Designing a nanobody against a Lentzea Roadblock/LAMTOR2 domain-containing protein

The site on this Roadblock/LAMTOR2 domain-containing protein from Lentzea posed a problem of mixed chemistry. Its helices and loops set greasy side chains among polar and charged ones, so a binder had to cover the former without leaving the latter buried and unpaired. All structures and binding outcomes here were computed, not measured.

Target sequence: MSTQAAQNSGALPLRRRGSTTPVAAPAMARQAAGTNARKMTEALQEIHGSIDTISINGVLIATRDGLVLCGVTRDVEDDGVAAMAAASAGLASQFTSQARIGLPKAVFFEGDSGQVGVFGVDEDTLMVVLGKRDTTMGMFNVVAKQALTLLQNVLARD

Starting nanobody: QVQLQESGGGVVGPGGSLRLACAFSGRGVRKVIMAWFRQTPGEERDFVAAINWKVGVASYGDFVEGRFTITRDNAKNTVNLQMNFLKPEDTADYYCAALVKLESGDSAEYWGQGTQVTVSS

This is the structural model for those sequences.
């Protein structure tokens, strides 16, 4: 089960589906959100430049409500992907609770032409990684963990 | 043609240290990520460590718990895995892997033949 341990990096603190619509905060919280958006855009540029698009079809950062914060994607609709990511994170929380296996760490989808990974960044935020069809699931996990590490490094700066 | 050659495996007592190395050779490709995996007989390969070739950012499997360090040497085209505080549970074949970009623009994965690490009491 060691491969699953690597895939479970970055626990997903999930929000229940339909539980809350995020309430817009005062202007000071809006300023903080703008700062995070700038850092997240910077992180995506580092991910793109260092991991190269040949390894992934895209990276999307979204709220747990399915709101796109930023993304670099190809041939997909960002809003639709973000909505599906939020829904899958909510379902994962229900599954892990019902199975009594703790908090969800990640959600993976493997299609015949690629992969999707959904990972928790923090309490409010998800990262979605879209893989290419020529990447094994094991290497896709490595790519996704690298992307998450790059994002977390950028978010920890000043 | 890409080739990966691991070295540095061996036998060590509990609490000991080993340093694995992986030499990369190949023309017309660009290294994206280099990684170490390990495998015991009858089990799936387990992720140990990875390093992004361009920026040098490292990632580790959860079981590593700070005991291993992956580094790269651009001049020698090698990655190294420093393994400290070794436990009997670390006994496995250790494989080097590379994710590269081919001249065609496609990605490809390459794997080494492995080097055995044995931690015996």
């Amino acid at each position: 089960m060691s491969t699953q341990a690597a895939q479970n990096s970055g626990a997903l603190p999930l929000r229940r589906r339909g539980s809350t619509t995020p309430v817009a905060a005062p202007a000071m919280a809006r300023q903080a959100a703008g700062t995070n958006a700038r850092k997240m855009t910077e992180a995506l540029q580092e991910i793109h430049g260092s991991i190269d698009t040949i390894s992934i079809n895209g990276v999307l950062i979204a709220t747990r409500d399915g709101l796109v914060l930023c993304g670099v994607t190809r041939d997909v609709e960002d809003d639709g992907v973000a909505a599906m990511a939020a829904a899958s994170a909510g379902l994962a929380s229900q599954f892990t609770s019902q199975a009594r296996i703790g908090l969800p760490k990640a959600v993976f989808f493997e299609g015949d032409s690629g992969q999707v990974g959904v990972f928790g960044v923090d309490e409010d935020t998800l990262m979605v990684v879209l893989g290419k069809r020529d990447t094994t699931m094991g290497m896709f996990n490595v790519v996704a963990k690298q992307a998450l590490t790059l994002l977390q490094n950028v978010l920890a700066r000043d | 043609q890409v080739q990966l050659q691991e070295s540095g495996g061996g036998v060590v007592g509990p609490g000991g240290s080993l340093r694995l190395a992986c030499a990369f050779s190949g023309r017309g490709v660009r290294k994206v990520i280099m990684a170490w995996f390990r495998q015991t007989p009858g089990e799936e390969r387990d992720f140990v460590a990875a390093i992004n070739w361009k920026v040098g950012v490292a990632s580790y499997g959860d079981f590593v718990e700070g005991r291993f360090t992956i580094t790269r040497d651009n001049a020698k085209n090698t990655v190294n895995l420093q393994m400290n505080f070794l436990k009997p549970e670390d006994t496995a074949d250790y494989y080097c892997a590379a994710l590269v970009k081919l001249e065609s623009g496609d990605s490809a994965e390459y794997w080494g033949q492995g080097t055995q690490v044995t931690v015996s009491s």

Numbering ran sequentially along each chain, not by an antibody scheme. Each trial mutated the current lead, initially the starting nanobody.

Trial 1 combined Ile51→Pro in CDR2 with Ser107→Ala and Glu109→His in CDR3. Ile51 had grazed target Gln146, Ser107 had rested on target Ile54, and Glu109 had hydrogen-bonded to the backbone and side chain of target Thr136 while touching Met139. With these mutations, the predicted hold loosened greatly. No reliable binding pose emerged, possibly because the Thr136 bonds were disrupted.

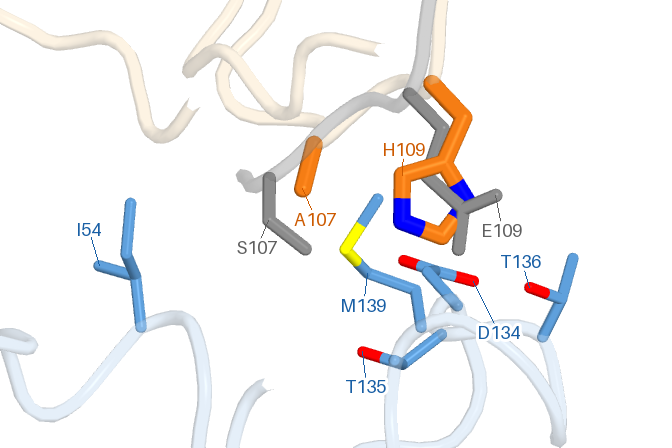
Glu109→His and Ser107→Ala overlaid on the earlier pose near target Ile54, Thr136 and Met139, with old side chains gray, new ones orange and target residues blue. Here and below, any dashes link polar atoms that lie close in one sampled model; some don't hold up in repeat predictions, and the text doesn't count them.

Trial 2 made Val55→Leu in CDR2 and Asp106→Arg in CDR3. Val55 had leaned on target Ser50, and Asp106 had sat near target Asp134. The variant outperformed the current lead in prediction and replaced it. Arg106 formed a salt bridge with Asp134, while Leu55 only brushed target Glu46, Ser50 and Leu150. Turning repulsion into attraction probably helped, though neither mutation was tested alone.

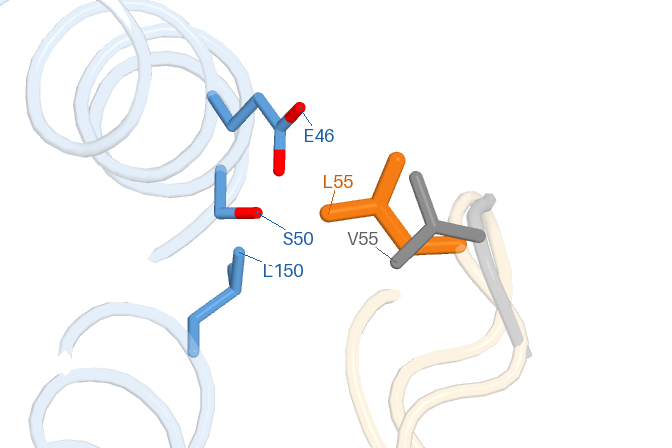
Val55→Leu near target Glu46, Ser50 and Leu150.

Trial 3 paired Val32→Leu in CDR1 with Ala58→Pro in CDR2. Val32 had lacked a steady partner, and Ala58 had skimmed target Gln146 and Thr149. The mutations left predicted affinity about unchanged and were not kept. Pro58 made the same faint contacts, and Leu32 only just reached target Ser50, Ile51 and Asp52, apparently burying little extra surface.

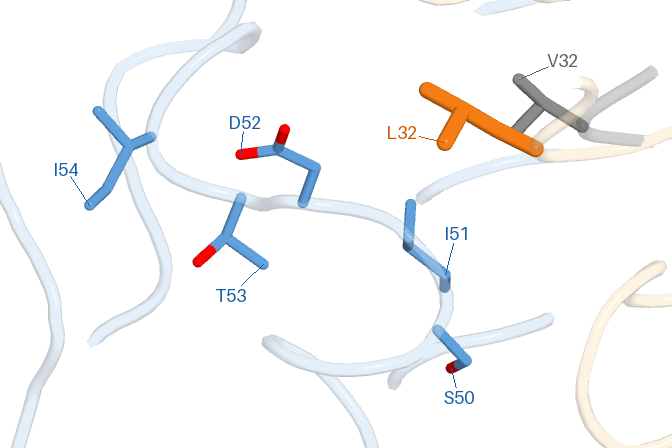
Val32→Leu near target Ser50, Ile51 and Asp52.

Trial 4 introduced Arg106→Leu and Glu109→Lys, replacing the CDR3 partners of target Asp134 and Thr136. The modelled grip weakened sharply. No dependable pose remained, perhaps because leucine cannot form a salt bridge and lysine cannot accept hydrogen bonds as a carboxylate does.

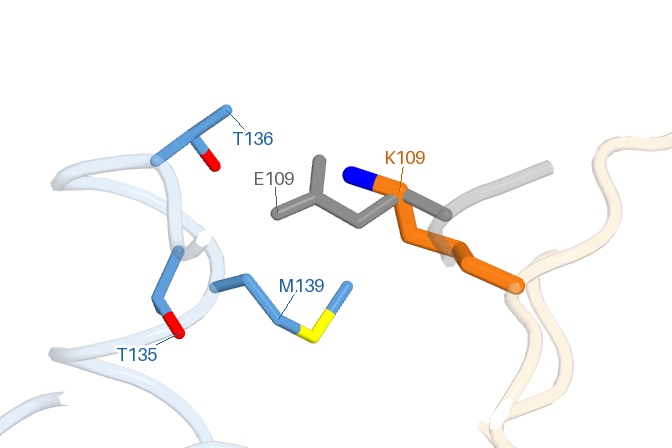
Glu109→Lys near target Thr135, Thr136 and Met139.

Trial 5 made Ile33→Asn in CDR1 and Lys101→Thr in CDR3. Ile33 had lain against target Val143 and Gln146, and Lys101 against target Asp52. With both in place, the binder was predicted to fall far below the current lead. It could not be placed confidently, and a polar amide plausibly suited the greasy Val143 surface poorly.

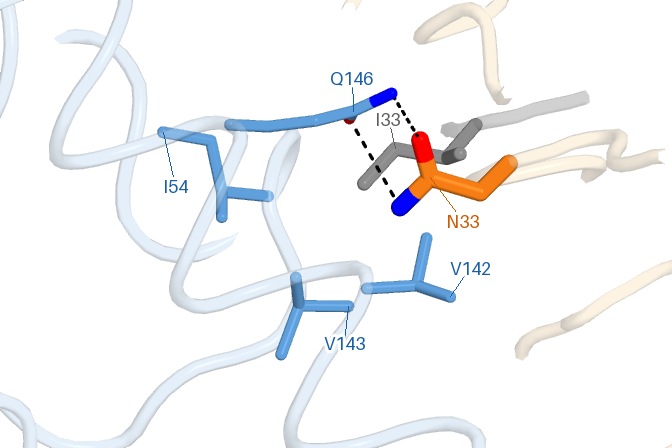
Ile33→Asn near target Val142, Val143 and Gln146.

Trial 6 altered CDR2 with Ala50→Pro, Leu55→Ile and Ala58→Pro. The Ala50 backbone had hydrogen-bonded to target Gln146, while the other two had made glancing contacts. The set raised predicted affinity and was carried forward. Pro50 settled against target Val142 and Gln146, Ile55 met target Ser50, and Pro58 stayed peripheral. Binder Ile33 gained contact with target Val142, and framework Phe37 with target Gly138. Binder Arg30 regained a salt bridge to target Asp52, while Arg106 lost its own. Closer nonpolar packing around Val142 probably outweighed the lost polar bonds.

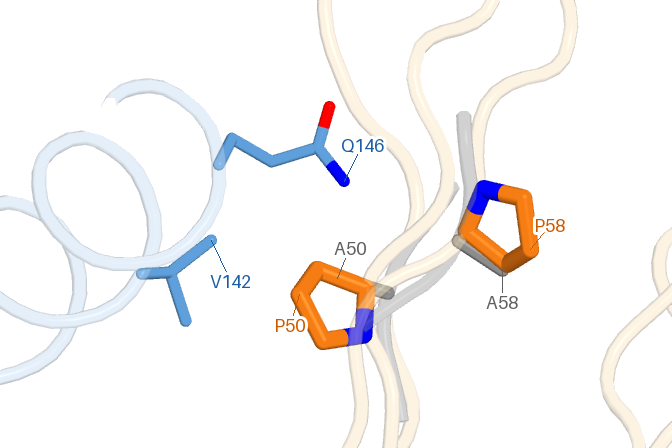
Ala50→Pro and Ala58→Pro with target Val142 and Gln146.

Trial 7 tried Leu99→Phe and Glu109→Asp in CDR3. Both original residues had touched target Met139, with Glu109 also bonding to Thr136. The computed hold became far looser, with no trustworthy pose. Aspartate may have been too short to reach Thr136, or the ring too bulky beside Met139.

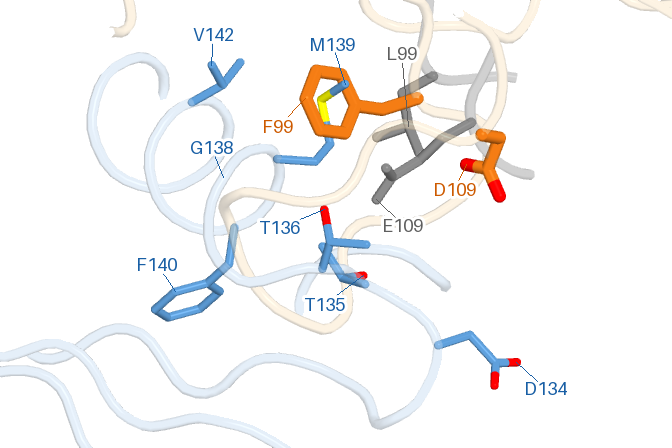
Glu109→Asp and Leu99→Phe overlaid on the earlier pose near target Thr136 and Met139.

Trial 8 combined Arg30→Tyr in CDR1 with Asn52→His in CDR2. Arg30 had paired with target Asp52, and binder Asn52 had hydrogen-bonded to target Ser50 and, through its backbone, Gln146. The variant was predicted to underperform the current lead. Tyr30 found no steady partner, while His52 kept the Gln146 bond and bonded to the Ser50 backbone. Binder Val32 lost contact with target Ile51, and binder Lys54 its bond to target Gly49. Either the missing salt bridge or crowding by histidine could have been responsible.

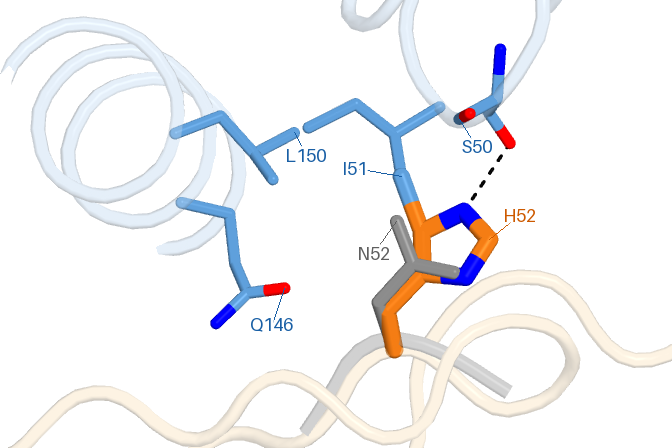
Asn52→His near target Ser50, Ile51 and Gln146.

Trial 9 made Ile55→Val, Arg106→Glu and Glu109→Asp. The old residues had, respectively, rested on target Ser50, grazed Asp134 and bonded to Thr136. The mutations lowered predicted affinity steeply and left the pose uncertain. Valine had been tolerated in the starting design, so suspicion fell on the shortened acid at 109 or renewed repulsion from Asp134.

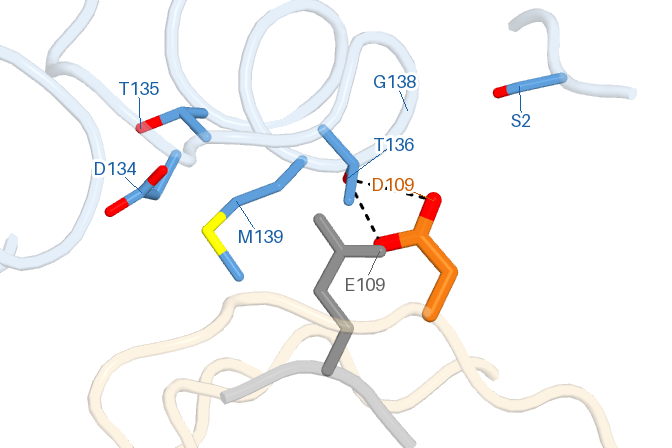
Glu109→Asp near target Asp134, Thr136 and Met139.

Trial 10 brought Ile51→Trp and Ile55→Phe into CDR2 and Gly105→Ala into CDR3. Ile55 had pressed on target Ser50, while binder Ile51 and Gly105 had skimmed target Gln146 and Ile54, respectively. The expected hold slackened greatly. No convincing pose was found, possibly because the aromatic rings did not fit.

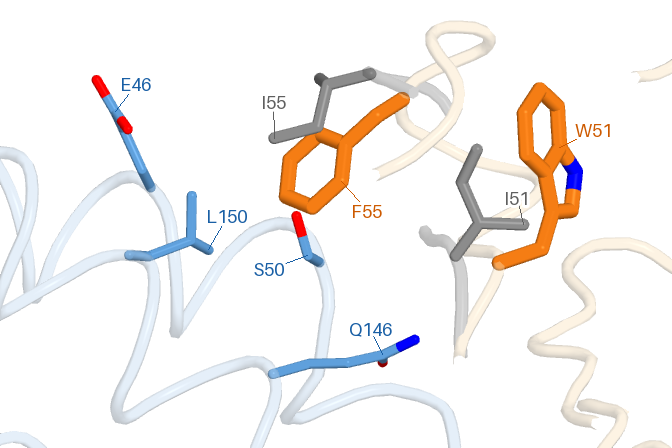
Ile55→Phe and Ile51→Trp with target Glu46, Ser50, Gln146 and Leu150.

Trial 11 made Gly28→Asp and Lys31→Pro at CDR1 positions without steady target contacts. With these in place, the binder beat the current lead in prediction and succeeded it. Neither new residue engaged the target, and binder Arg30 lost its salt bridge, so contacts did not explain the gain. A stiffer loop was one possibility.

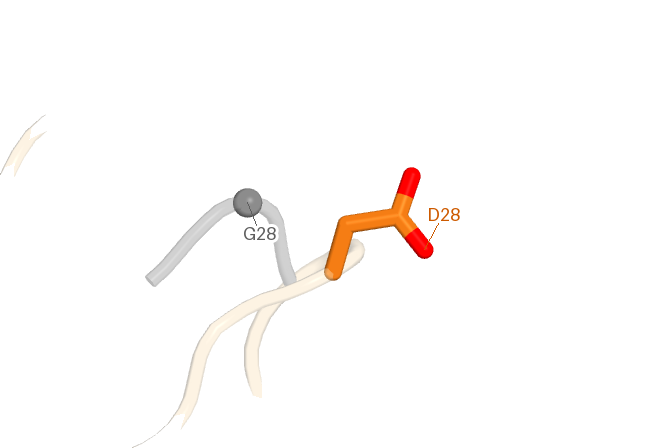
Gly28→Asp, with no target residue close enough to draw.

Trial 12 paired Pro50→Ala with Arg106→Lys. Pro50 had covered target Val142 and Gln146, and Arg106 by then only brushed target Ile54. The pair reduced predicted affinity. Ala50 recovered its backbone bond to Gln146 and Lys106 grazed target Asp134, but binder Ile33, Phe37 and Phe47 lost contact with target Val142, Gly138 and Asn141, respectively. This suggested that proline helped seat its neighbours on the helix.

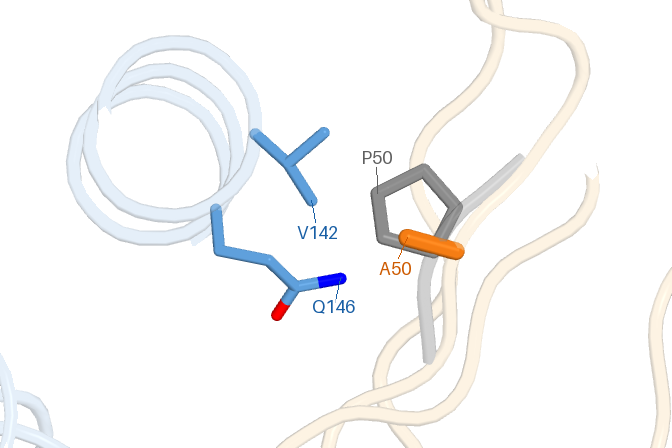
Pro50→Ala near target Val142 and Gln146.

Trial 13 combined Ile33→Asn with the CDR2 mutations Lys54→His and Val57→Asn. Ile33 had touched target Val142, Val143 and Gln146, and Lys54 had bonded to the target Gly49 backbone. Val57 had lain on target Leu150, its backbone bonded to Gln146. The modelled grip loosened severely, leaving no credible pose. Setting amides against hydrophobic partners was a likely cause.

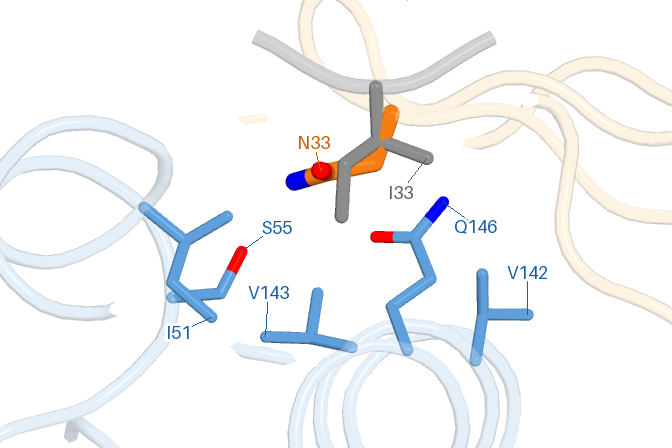
Ile33→Asn with target Ile51, Val142, Val143 and Gln146.

Trial 14 made Pro50→Thr and Val57→Ile, at residues that had contacted target Val142 and Leu150, respectively, and shared Gln146. The variant trailed the current lead by a wide predicted margin. Both new residues kept those partners, but the same neighbouring contacts vanished as in trial 12. That again implicated the loss of proline, without explaining the larger drop.

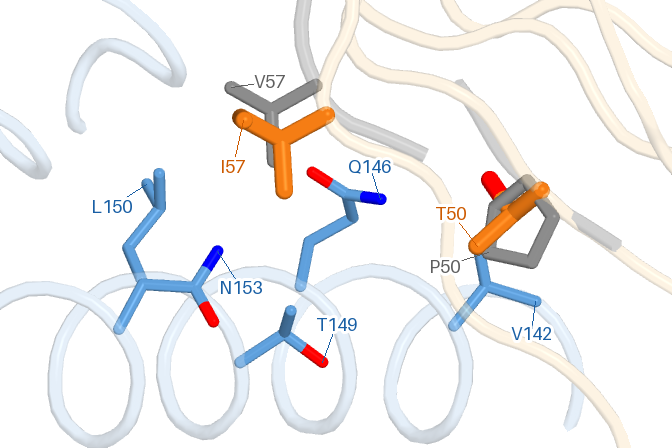
Val57→Ile and Pro50→Thr near target Val142, Gln146 and Leu150.

Trial 15 introduced Asn52→Asp and Leu99→Val. Asn52 had bonded to target Ser50 and Gln146, and Leu99 had rested on target Met139. The mutations cut predicted affinity heavily. Val99 still reached Met139, but the new aspartate lost the hydrogen bonds, and binder Ile33 slipped off target Val142. The position probably needed a neutral hydrogen-bond donor.

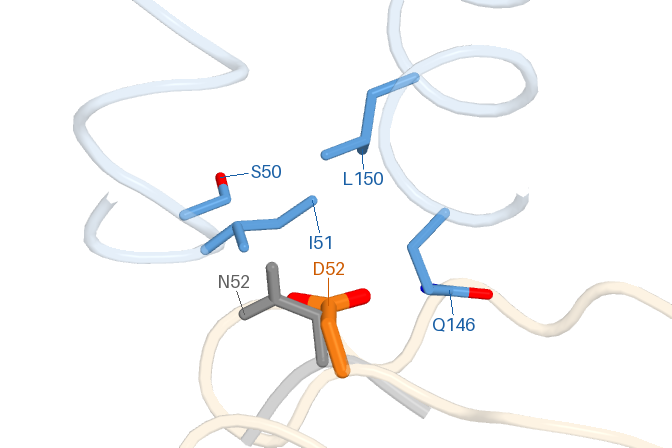
Asn52→Asp near target Ser50 and Gln146.

The best design came from trial 11 and was predicted to bind far better than the start, with a confidently modelled interface. It carried Gly28→Asp, Lys31→Pro, Ala50→Pro, Val55→Ile, Ala58→Pro and Asp106→Arg.

Final sequence: QVQLQESGGGVVGPGGSLRLACAFSGRDVRPVIMAWFRQTPGEERDFVAPINWKIGVPSYGDFVEGRFTITRDNAKNTVNLQMNFLKPEDTADYYCAALVKLESGRSAEYWGQGTQVTVSS

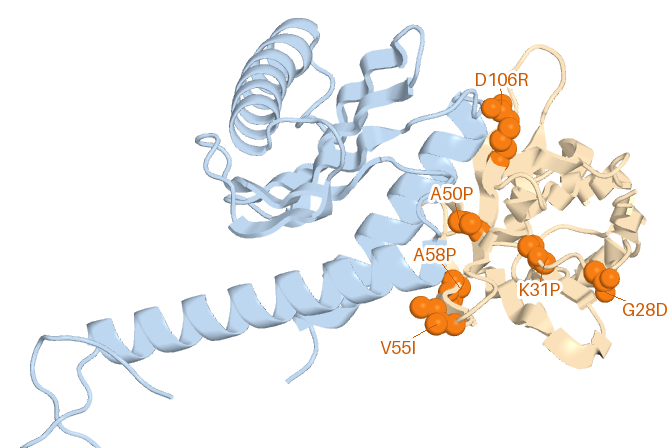
The final complex, with the target pale blue, the binder pale orange and side chains that differ from the start as orange spheres.

Overall, the predictions favored a nonpolar binder surface of Ile33, Phe37, Phe47 and Pro50 around target Val142, flanked by aliphatic side chains at 55, 57 and 99 against target Ser50, Leu150 and Met139. They also favored polar anchors from binder Asn52 to target Ser50 and Gln146, and from a full-length Glu109 to target Thr136. Because mutations always came in groups, each preference remained an inference. The designs that fared best avoided an acid at binder position 52 or 106, amides at 33 and 57, aromatic bulk at 51, 55 and 99, and any replacement of Pro50 or Glu109.